# Nanobody edits against an Actinomycetes antibiotic biosynthesis monooxygenase

Target sequence: MFAVTRLRVPEDDVPAFTAAVDALLAALAARPGHRGGDVGRCVDDPALWALVTRWDGVGAYRRALSAAEVKIAGAPVWVHALDEPGVYDPI

Starting nanobody (VHH) sequence: QVQLQESGGGTVQPGGSLKLSCSAAPESSSSLHFMGWFRQAPGQEREFVAGIDLYDGDTYYADSVKGRFTISRDNAMNAVYLQMNSVKAEDTAVYYCAAQSVPRSISDPKFYSYWGQGTQVTVSS

Structure prediction before any mutation:
Amino acid sequence: MFAVTRLRVPEDDVPAFTAAVDALLAALAARPGHRGGDVGRCVDDPALWALVTRWDGVGAYRRALSAAEVKIAGAPVWVHALDEPGVYDPI
Amino acid sequence: QVQLQESGGGTVQPGGSLKLSCSAAPESSSSLHFMGWFRQAPGQEREFVAGIDLYDGDTYYADSVKGRFTISRDNAMNAVYLQMNSVKAEDTAVYYCAAQSVPRSISDPKFYSYWGQGTQVTVSS
């Protein structure tokens, strides 16, 4: 499975956001069942960002998000998030 | 998309009990992270009552309801419940079920994107 979170980040917040998302990606990568992750900036809308992570399954993803280290690293990232369904089954 | 349905509202005497239910449509439930209950009395702002993190099961309560109300969930039914015990007159309000897909804040209503229509709870002699 993969998870997608889209975010809107004001330009003034970008330096802090990129540091925070790098820390979050590192914390997620240490979790069991992590298969990859990436963050990108929309080419056509510089305020729009996407965080994509890949996991062995929904259970691995949910356990990763429940870890204290991930909750701490995630808090400064999630404040920018669009509140959208983000859990995907690959076809 | 995400649709929340509340039930269980009604009239109850002071000191009595009432159980509220909220269900999410099955096709939308896998992405929900926080679910919670808010309430609004006439002339007041909507206030947090109780919330649950659907991923780890952690529960959160407003100070005004701690020890009297219990939030719980049924993962198979994608449902969340509010058990209201020892109810008081100040518990009279419309109770709203709400949900978040991204876990930003359990208690701040502005971070909840999905809301039910509300159910009336009236505590009266």

The site on the monooxygenase has a helical part, where the basic R62 and K71 accompany the hydrophobic L65 and W78, and a loop carrying D83, E84 and P85. The starting nanobody meets target R62, L65 and K71 mainly through CDR2, while CDR3 lies against target W78 and the acidic loop. CDR1 touches both parts.

All structures and binding effects described here come from calculation, not experiment. Numbering is sequential along each chain rather than by an antibody scheme, and residues belong to the binder unless marked as the target's.

## Q100R + S101Y

Q100R + S101Y is predicted to bind more tightly than the start and becomes the baseline. In CDR3, Y101 keeps serine's backbone hydrogen bond to target D83 and shifts its packing from target D83 and E84 to E84 and P85. Aromatic rings pair well with proline, which may explain the gain. R100, like the glutamine, only grazes target D83, though its charge could contribute.

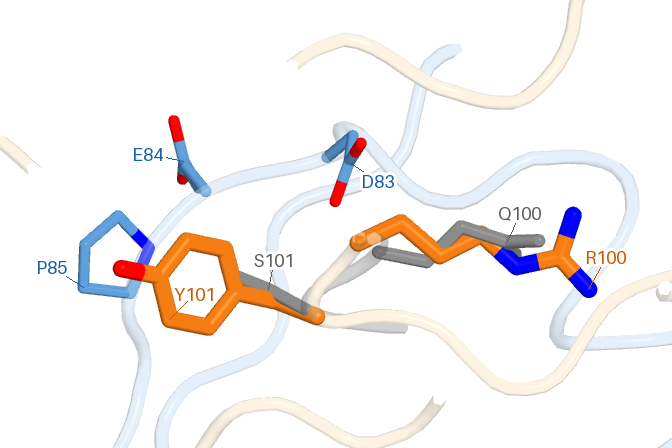
S101Y and Q100R near target D83, E84 and P85, with old side chains gray, new ones orange and target residues blue. In every panel, a dashed line is a polar contact in that particular model; the text follows the consensus of the predictions, so the two can differ.

## S30R + R104L

The calculation strongly favors S30R + R104L, and both edits carry forward. R104 lies against target W78 and V79 and hydrogen-bonds to the latter's backbone. Leucine gives up that bond but also reaches target A75, suggesting that this patch prefers a nonpolar partner. In CDR1, position 30 loses its backbone hydrogen bond to target R62, while L54 gains one.

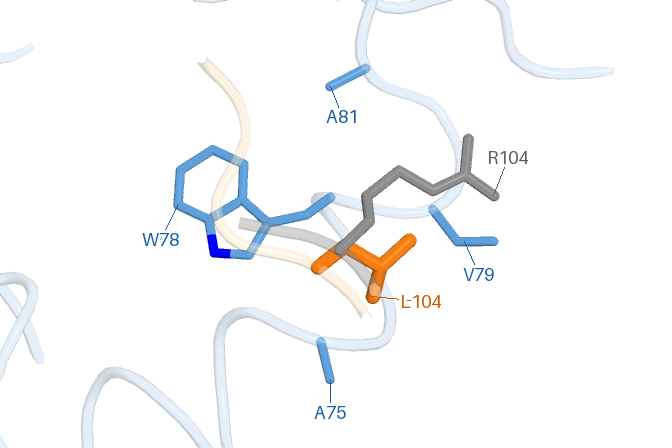
R104L beside target A75, W78, V79 and A81.

## Y101N + S113H

Y101N + S113H is strongly disfavored, so the baseline stands. Both original residues hydrogen-bond to target D83, and the edits remove a ring at 101 and add bulk at 113. The variant cannot be placed reliably on the target, so there are no new contacts to interpret.

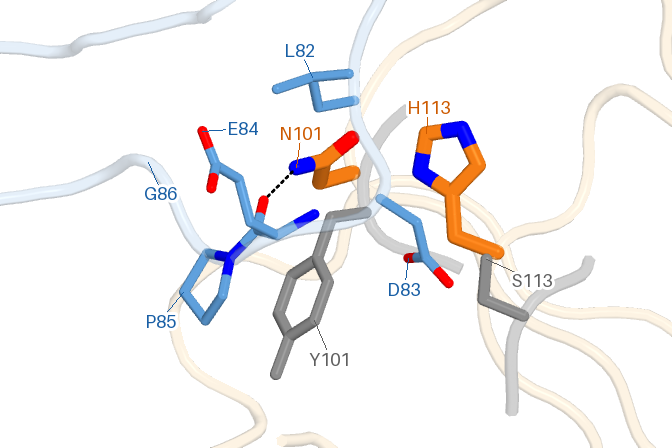
Y101N and S113H with the target loop from L82 to G86.

## Y55I + P103T

Much weaker binding is predicted for Y55I + P103T. I55 still meets target R62 and L65, and T103 still meets target W78, but L104 loses target A75. Losing tyrosine's flat face or proline's restraint on CDR3 may matter more than these similar contacts suggest.

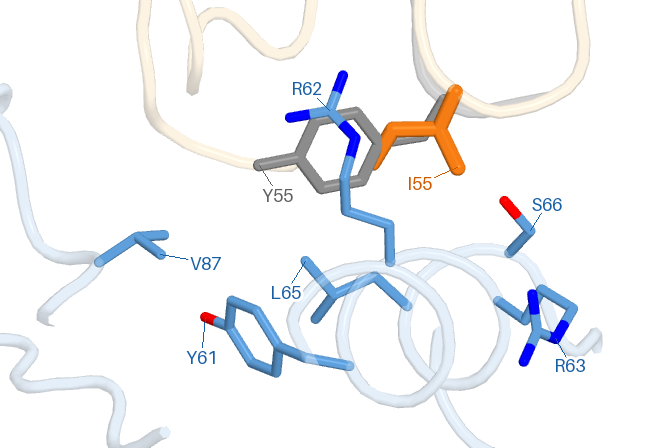
Y55I among target Y61, R62, L65 and S66.

## S31L + P103W

S31L + P103W is heavily disfavored by the calculation. L31 rests on target V87 as serine does. The bulky W103, however, contacts target K71 instead of W78, and L104 leaves target A75. This rearrangement may outweigh a new salt bridge from D53 to target K71.

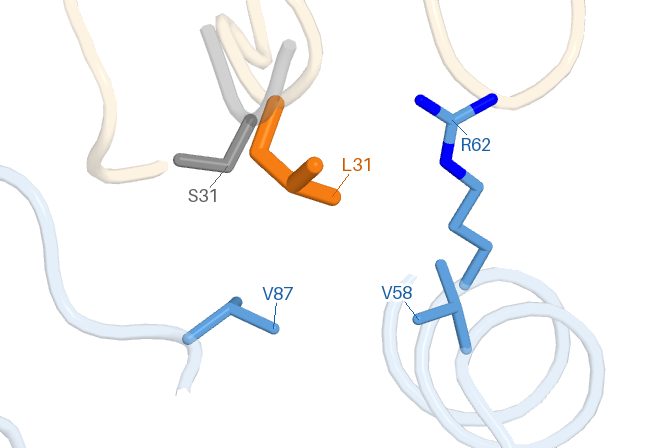
S31L near target V58, R62 and V87.

## Y101I + L104M

With Y101I + L104M, the nanobody is predicted to bind much more weakly. I101 keeps tyrosine's partners without offering a ring, and the flexible M104 misses target A75. Backbone hydrogen bonds from L54 to target R62 and from S113 to target D83 disappear, and gains elsewhere, including a D58 salt bridge to target K71, apparently do not compensate.

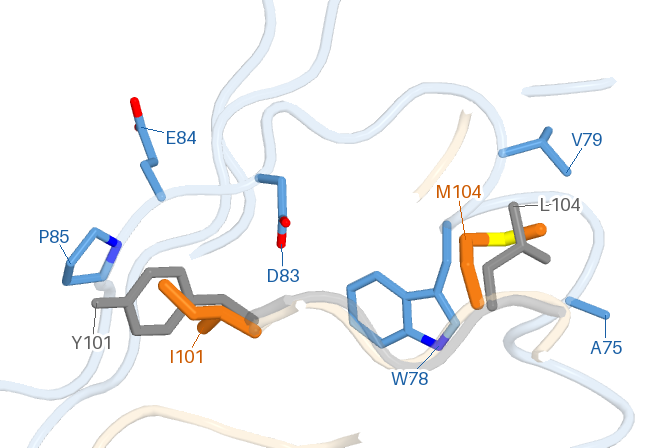
Y101I and L104M with target A75, W78, V79 and D83 to P85.

## I106P + F111K

I106P + F111K leaves predicted binding about the same and is not adopted. Position 106 has no lasting target contact in either form, and 111 only skims the surface, which probably explains why such different chemistry is tolerated. L104 loses target A75 here too, so that loss alone need not be costly.

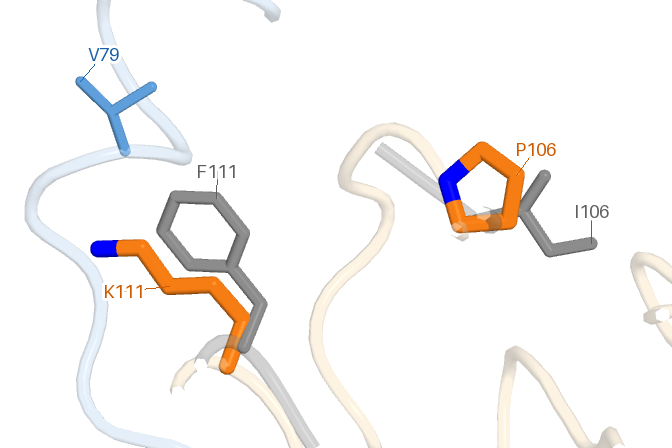
F111K and I106P with target V79.

## F34Y + L104F

F34Y + L104F is favored by the calculation and becomes the baseline. F104 covers the same target residues as leucine, A75, W78 and V79, and its broader ring plausibly fills this hydrophobic patch better. D58 also gains a salt bridge to target K71. Neither residue at 34 makes a steady target contact, but an indirect contribution remains possible.

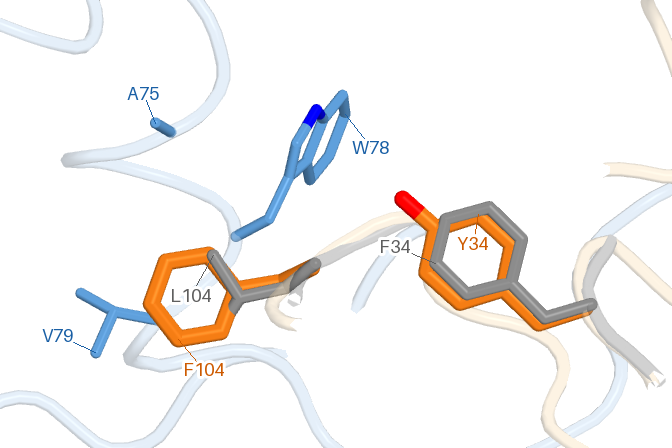
L104F and F34Y with target A75, W78 and V79.

## A99D + F104Y

A99D + F104Y is predicted to bind more weakly than this baseline. Y104 retains phenylalanine's contacts, position 99 stays at the fringe of target D83, and the D58 salt bridge to target K71 is lost. A hydroxyl on a nonpolar patch, or an acid near another acid, could be responsible.

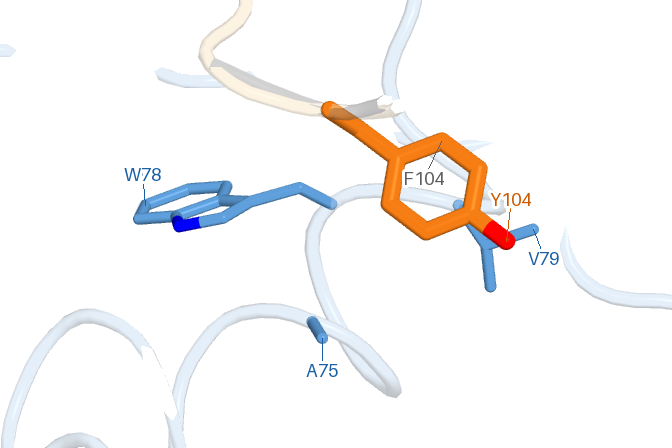
F104Y against target A75, W78 and V79.

## Y101S + F104Y

The calculation strongly disfavors Y101S + F104Y. S101 preserves the backbone hydrogen bond to target D83 but no longer covers target E84 and P85, while Y104 keeps the existing partners. The loss is larger than with A99D + F104Y, despite a new salt bridge from R30 to target D89, which points to the missing ring at 101.

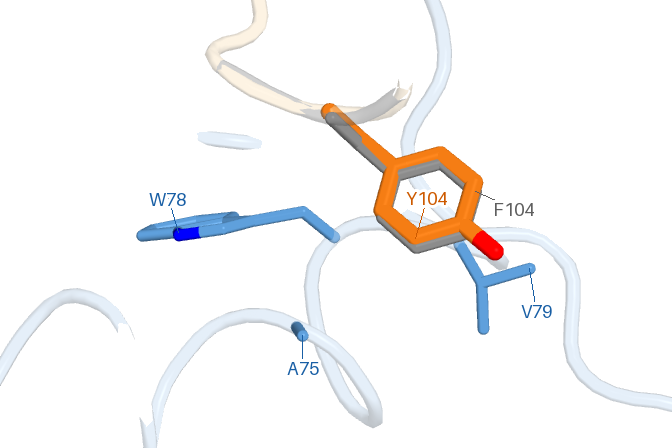
F104Y beside target A75, W78 and V79.

## Y55F + F104L

Predicted binding is weaker with Y55F + F104L. F55 keeps target R62 and L65 and adds target Y61, and L104 touches the same residues as phenylalanine. The contacts do not explain the decline, which could reflect the missing hydroxyl at 55 or the smaller side chain at 104.

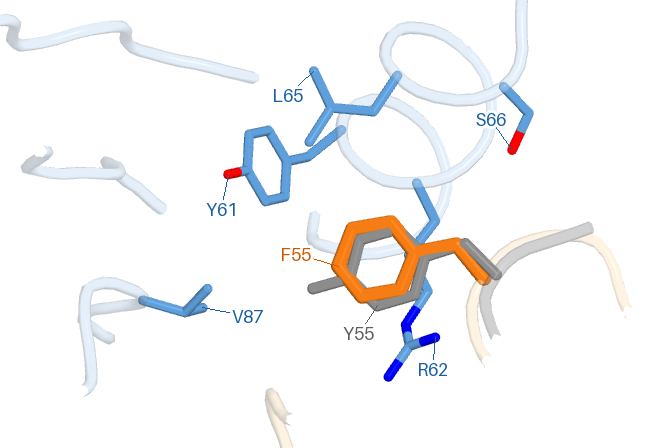
Y55F among target Y61, R62 and L65.

## Y55W + A99Y

Y55W + A99Y is disfavored by the calculation. Tryptophan extends beyond target R62 and L65 to Y61 and V87, while Y99, like alanine, scarcely reaches target D83. Wider contact need not mean a better fit, and either larger residue may crowd its surroundings.

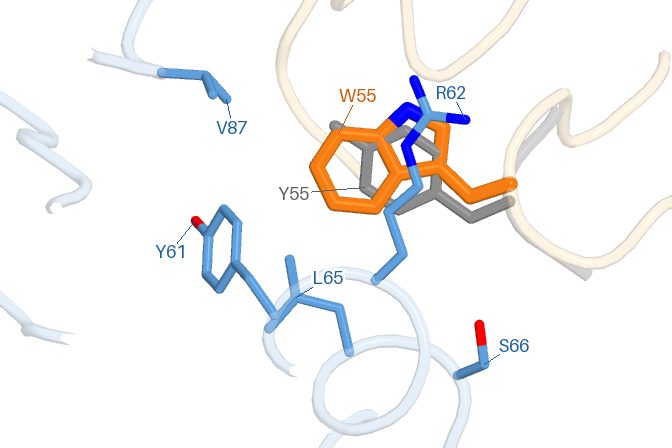
Y55W with target Y61, R62, L65 and V87.

## Y55D + D56F

Y55D + D56F is predicted to bind far more weakly. D55 forms a salt bridge with target R62 but abandons target L65. F56 settles against target R63 and S66, and neither it nor D58 pairs with target K71. Swapping the aromatic and acidic positions seems to mismatch CDR2 with this surface.

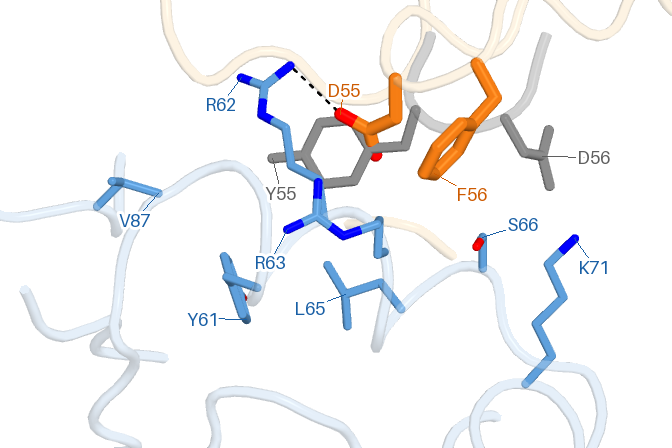
Y55D and D56F near target R62, R63, L65, S66 and K71.

## Y55E + S113H

The calculation heavily disfavors Y55E + S113H. Glutamate also pairs with target R62 at the expense of target L65, and D53 replaces D58 as a partner of target K71. H113 preserves serine's contacts with target D83, so lost hydrophobic packing at 55 is the more visible explanation, though histidine may carry its own cost.

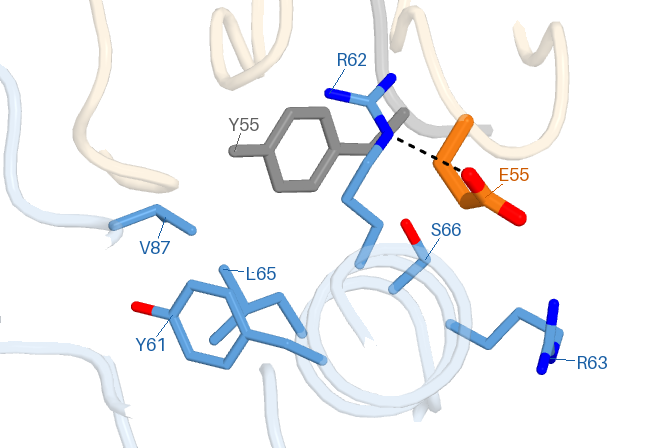
Y55E near target R62, R63, L65 and S66.

## R30S + Y101I

For R30S + Y101I, the prediction is much weaker binding. S30 recovers its backbone hydrogen bond to target R62, and I101 lies along target D83, E84 and P85. Meanwhile S31 moves from target V87 to P85, and Y114 stops packing against target D83. These mixed changes give no clear cause, but the result fits a preference for tyrosine at 101.

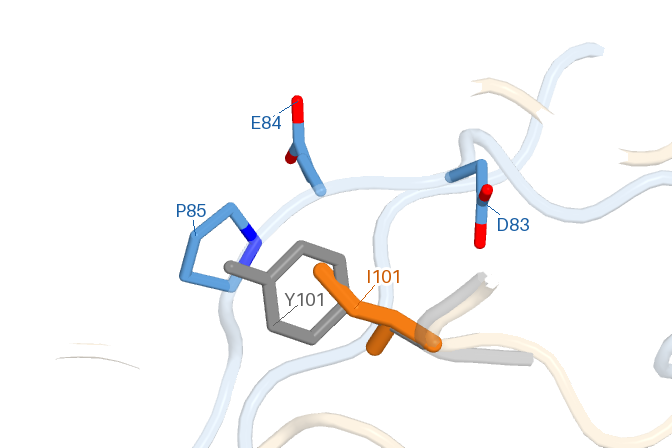
Y101I along target D83, E84 and P85.

## D53S + Y55I

D53S + Y55I is strongly disfavored by the calculation. I55 holds target R62 but not L65. S53 removes a negative charge from the edge of target K71, and the D58 salt bridge to that lysine goes too. Both packing and charge pairing in CDR2 appear to suffer.

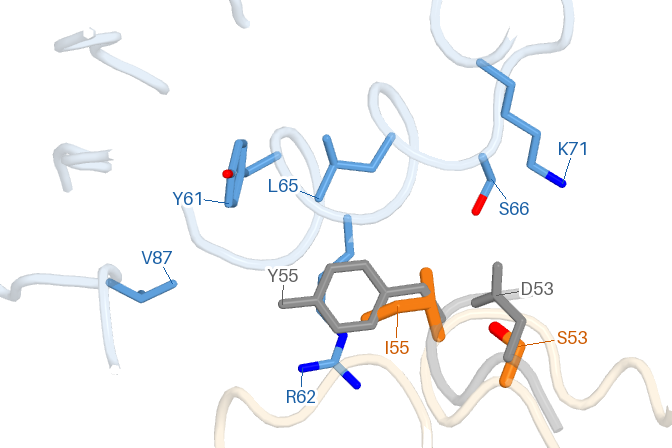
Y55I and D53S with target R62, L65 and K71.

## R100Y + P103Y

The R100Y + P103Y variant is predicted to bind much more weakly. In the baseline R100 rests against target D83, whereas the neutral Y100 hardly reaches it, and S113 and Y114 each lose part of their hold on that aspartate. Y103 still touches target W78, but may not shape the loop as proline does.

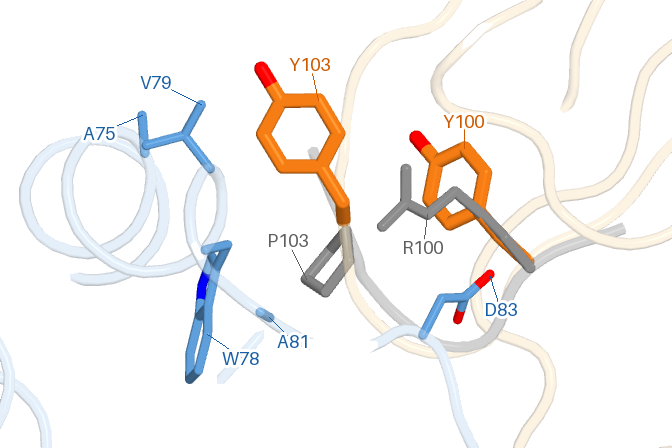
P103Y and R100Y near target W78, A81 and D83.

## D56I + P103N

The calculation strongly disfavors D56I + P103N, leaving the baseline unchanged. Isoleucine cannot replace the D56 salt bridge to target K71, and the D58 bridge is lost as well. The polar N103 only brushes target L65 and W78, giving up proline's packing on the tryptophan. Either edit could account for the decline.

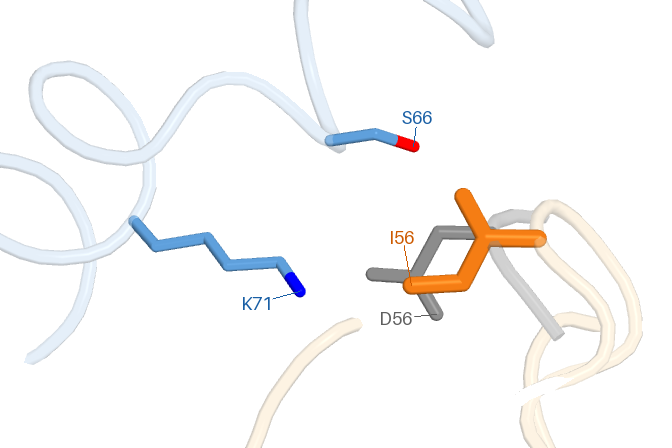
D56I beside target S66 and K71.

## S30R + F34Y + Q100R + S101Y + R104F

The best design is the baseline reached with F34Y + L104F, and it is predicted to bind much more tightly than the start. Its interface is modelled with confidence, although framework R73 sits close to the like-charged target R62.

Final sequence: QVQLQESGGGTVQPGGSLKLSCSAAPESSRSLHYMGWFRQAPGQEREFVAGIDLYDGDTYYADSVKGRFTISRDNAMNAVYLQMNSVKAEDTAVYYCAARYVPFSISDPKFYSYWGQGTQVTVSS

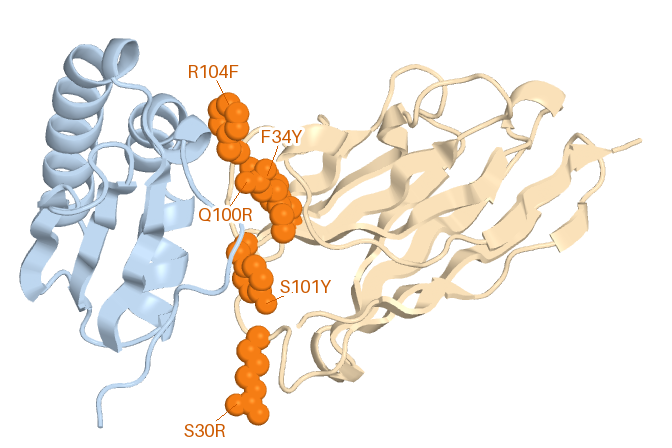
The whole final complex, with the target pale blue, the binder pale orange and side chains that differ from the start as orange spheres.

## What the target wants

Because the edits come in pairs, preferences at single positions are inferences. In CDR3, the predictions favor a hydrophobic residue at 104, with phenylalanine the best of those tried, over target A75, W78 and V79, and with V102 and P103 also against that tryptophan. They favor tyrosine at 101 over target E84 and P85, with R100, S113 and Y114 gathered around target D83. In CDR2, they favor tyrosine at 55 across target R62 and L65, and acids at 56 and 58 facing target K71.

The changes to avoid, by the same predictions, are replacing P103, removing the ring at 101, placing a charge or hydroxyl at 104, and trading D56 for a hydrophobic residue. No variant that replaces Y55 is favored, even when it adds packing or a salt bridge to target R62.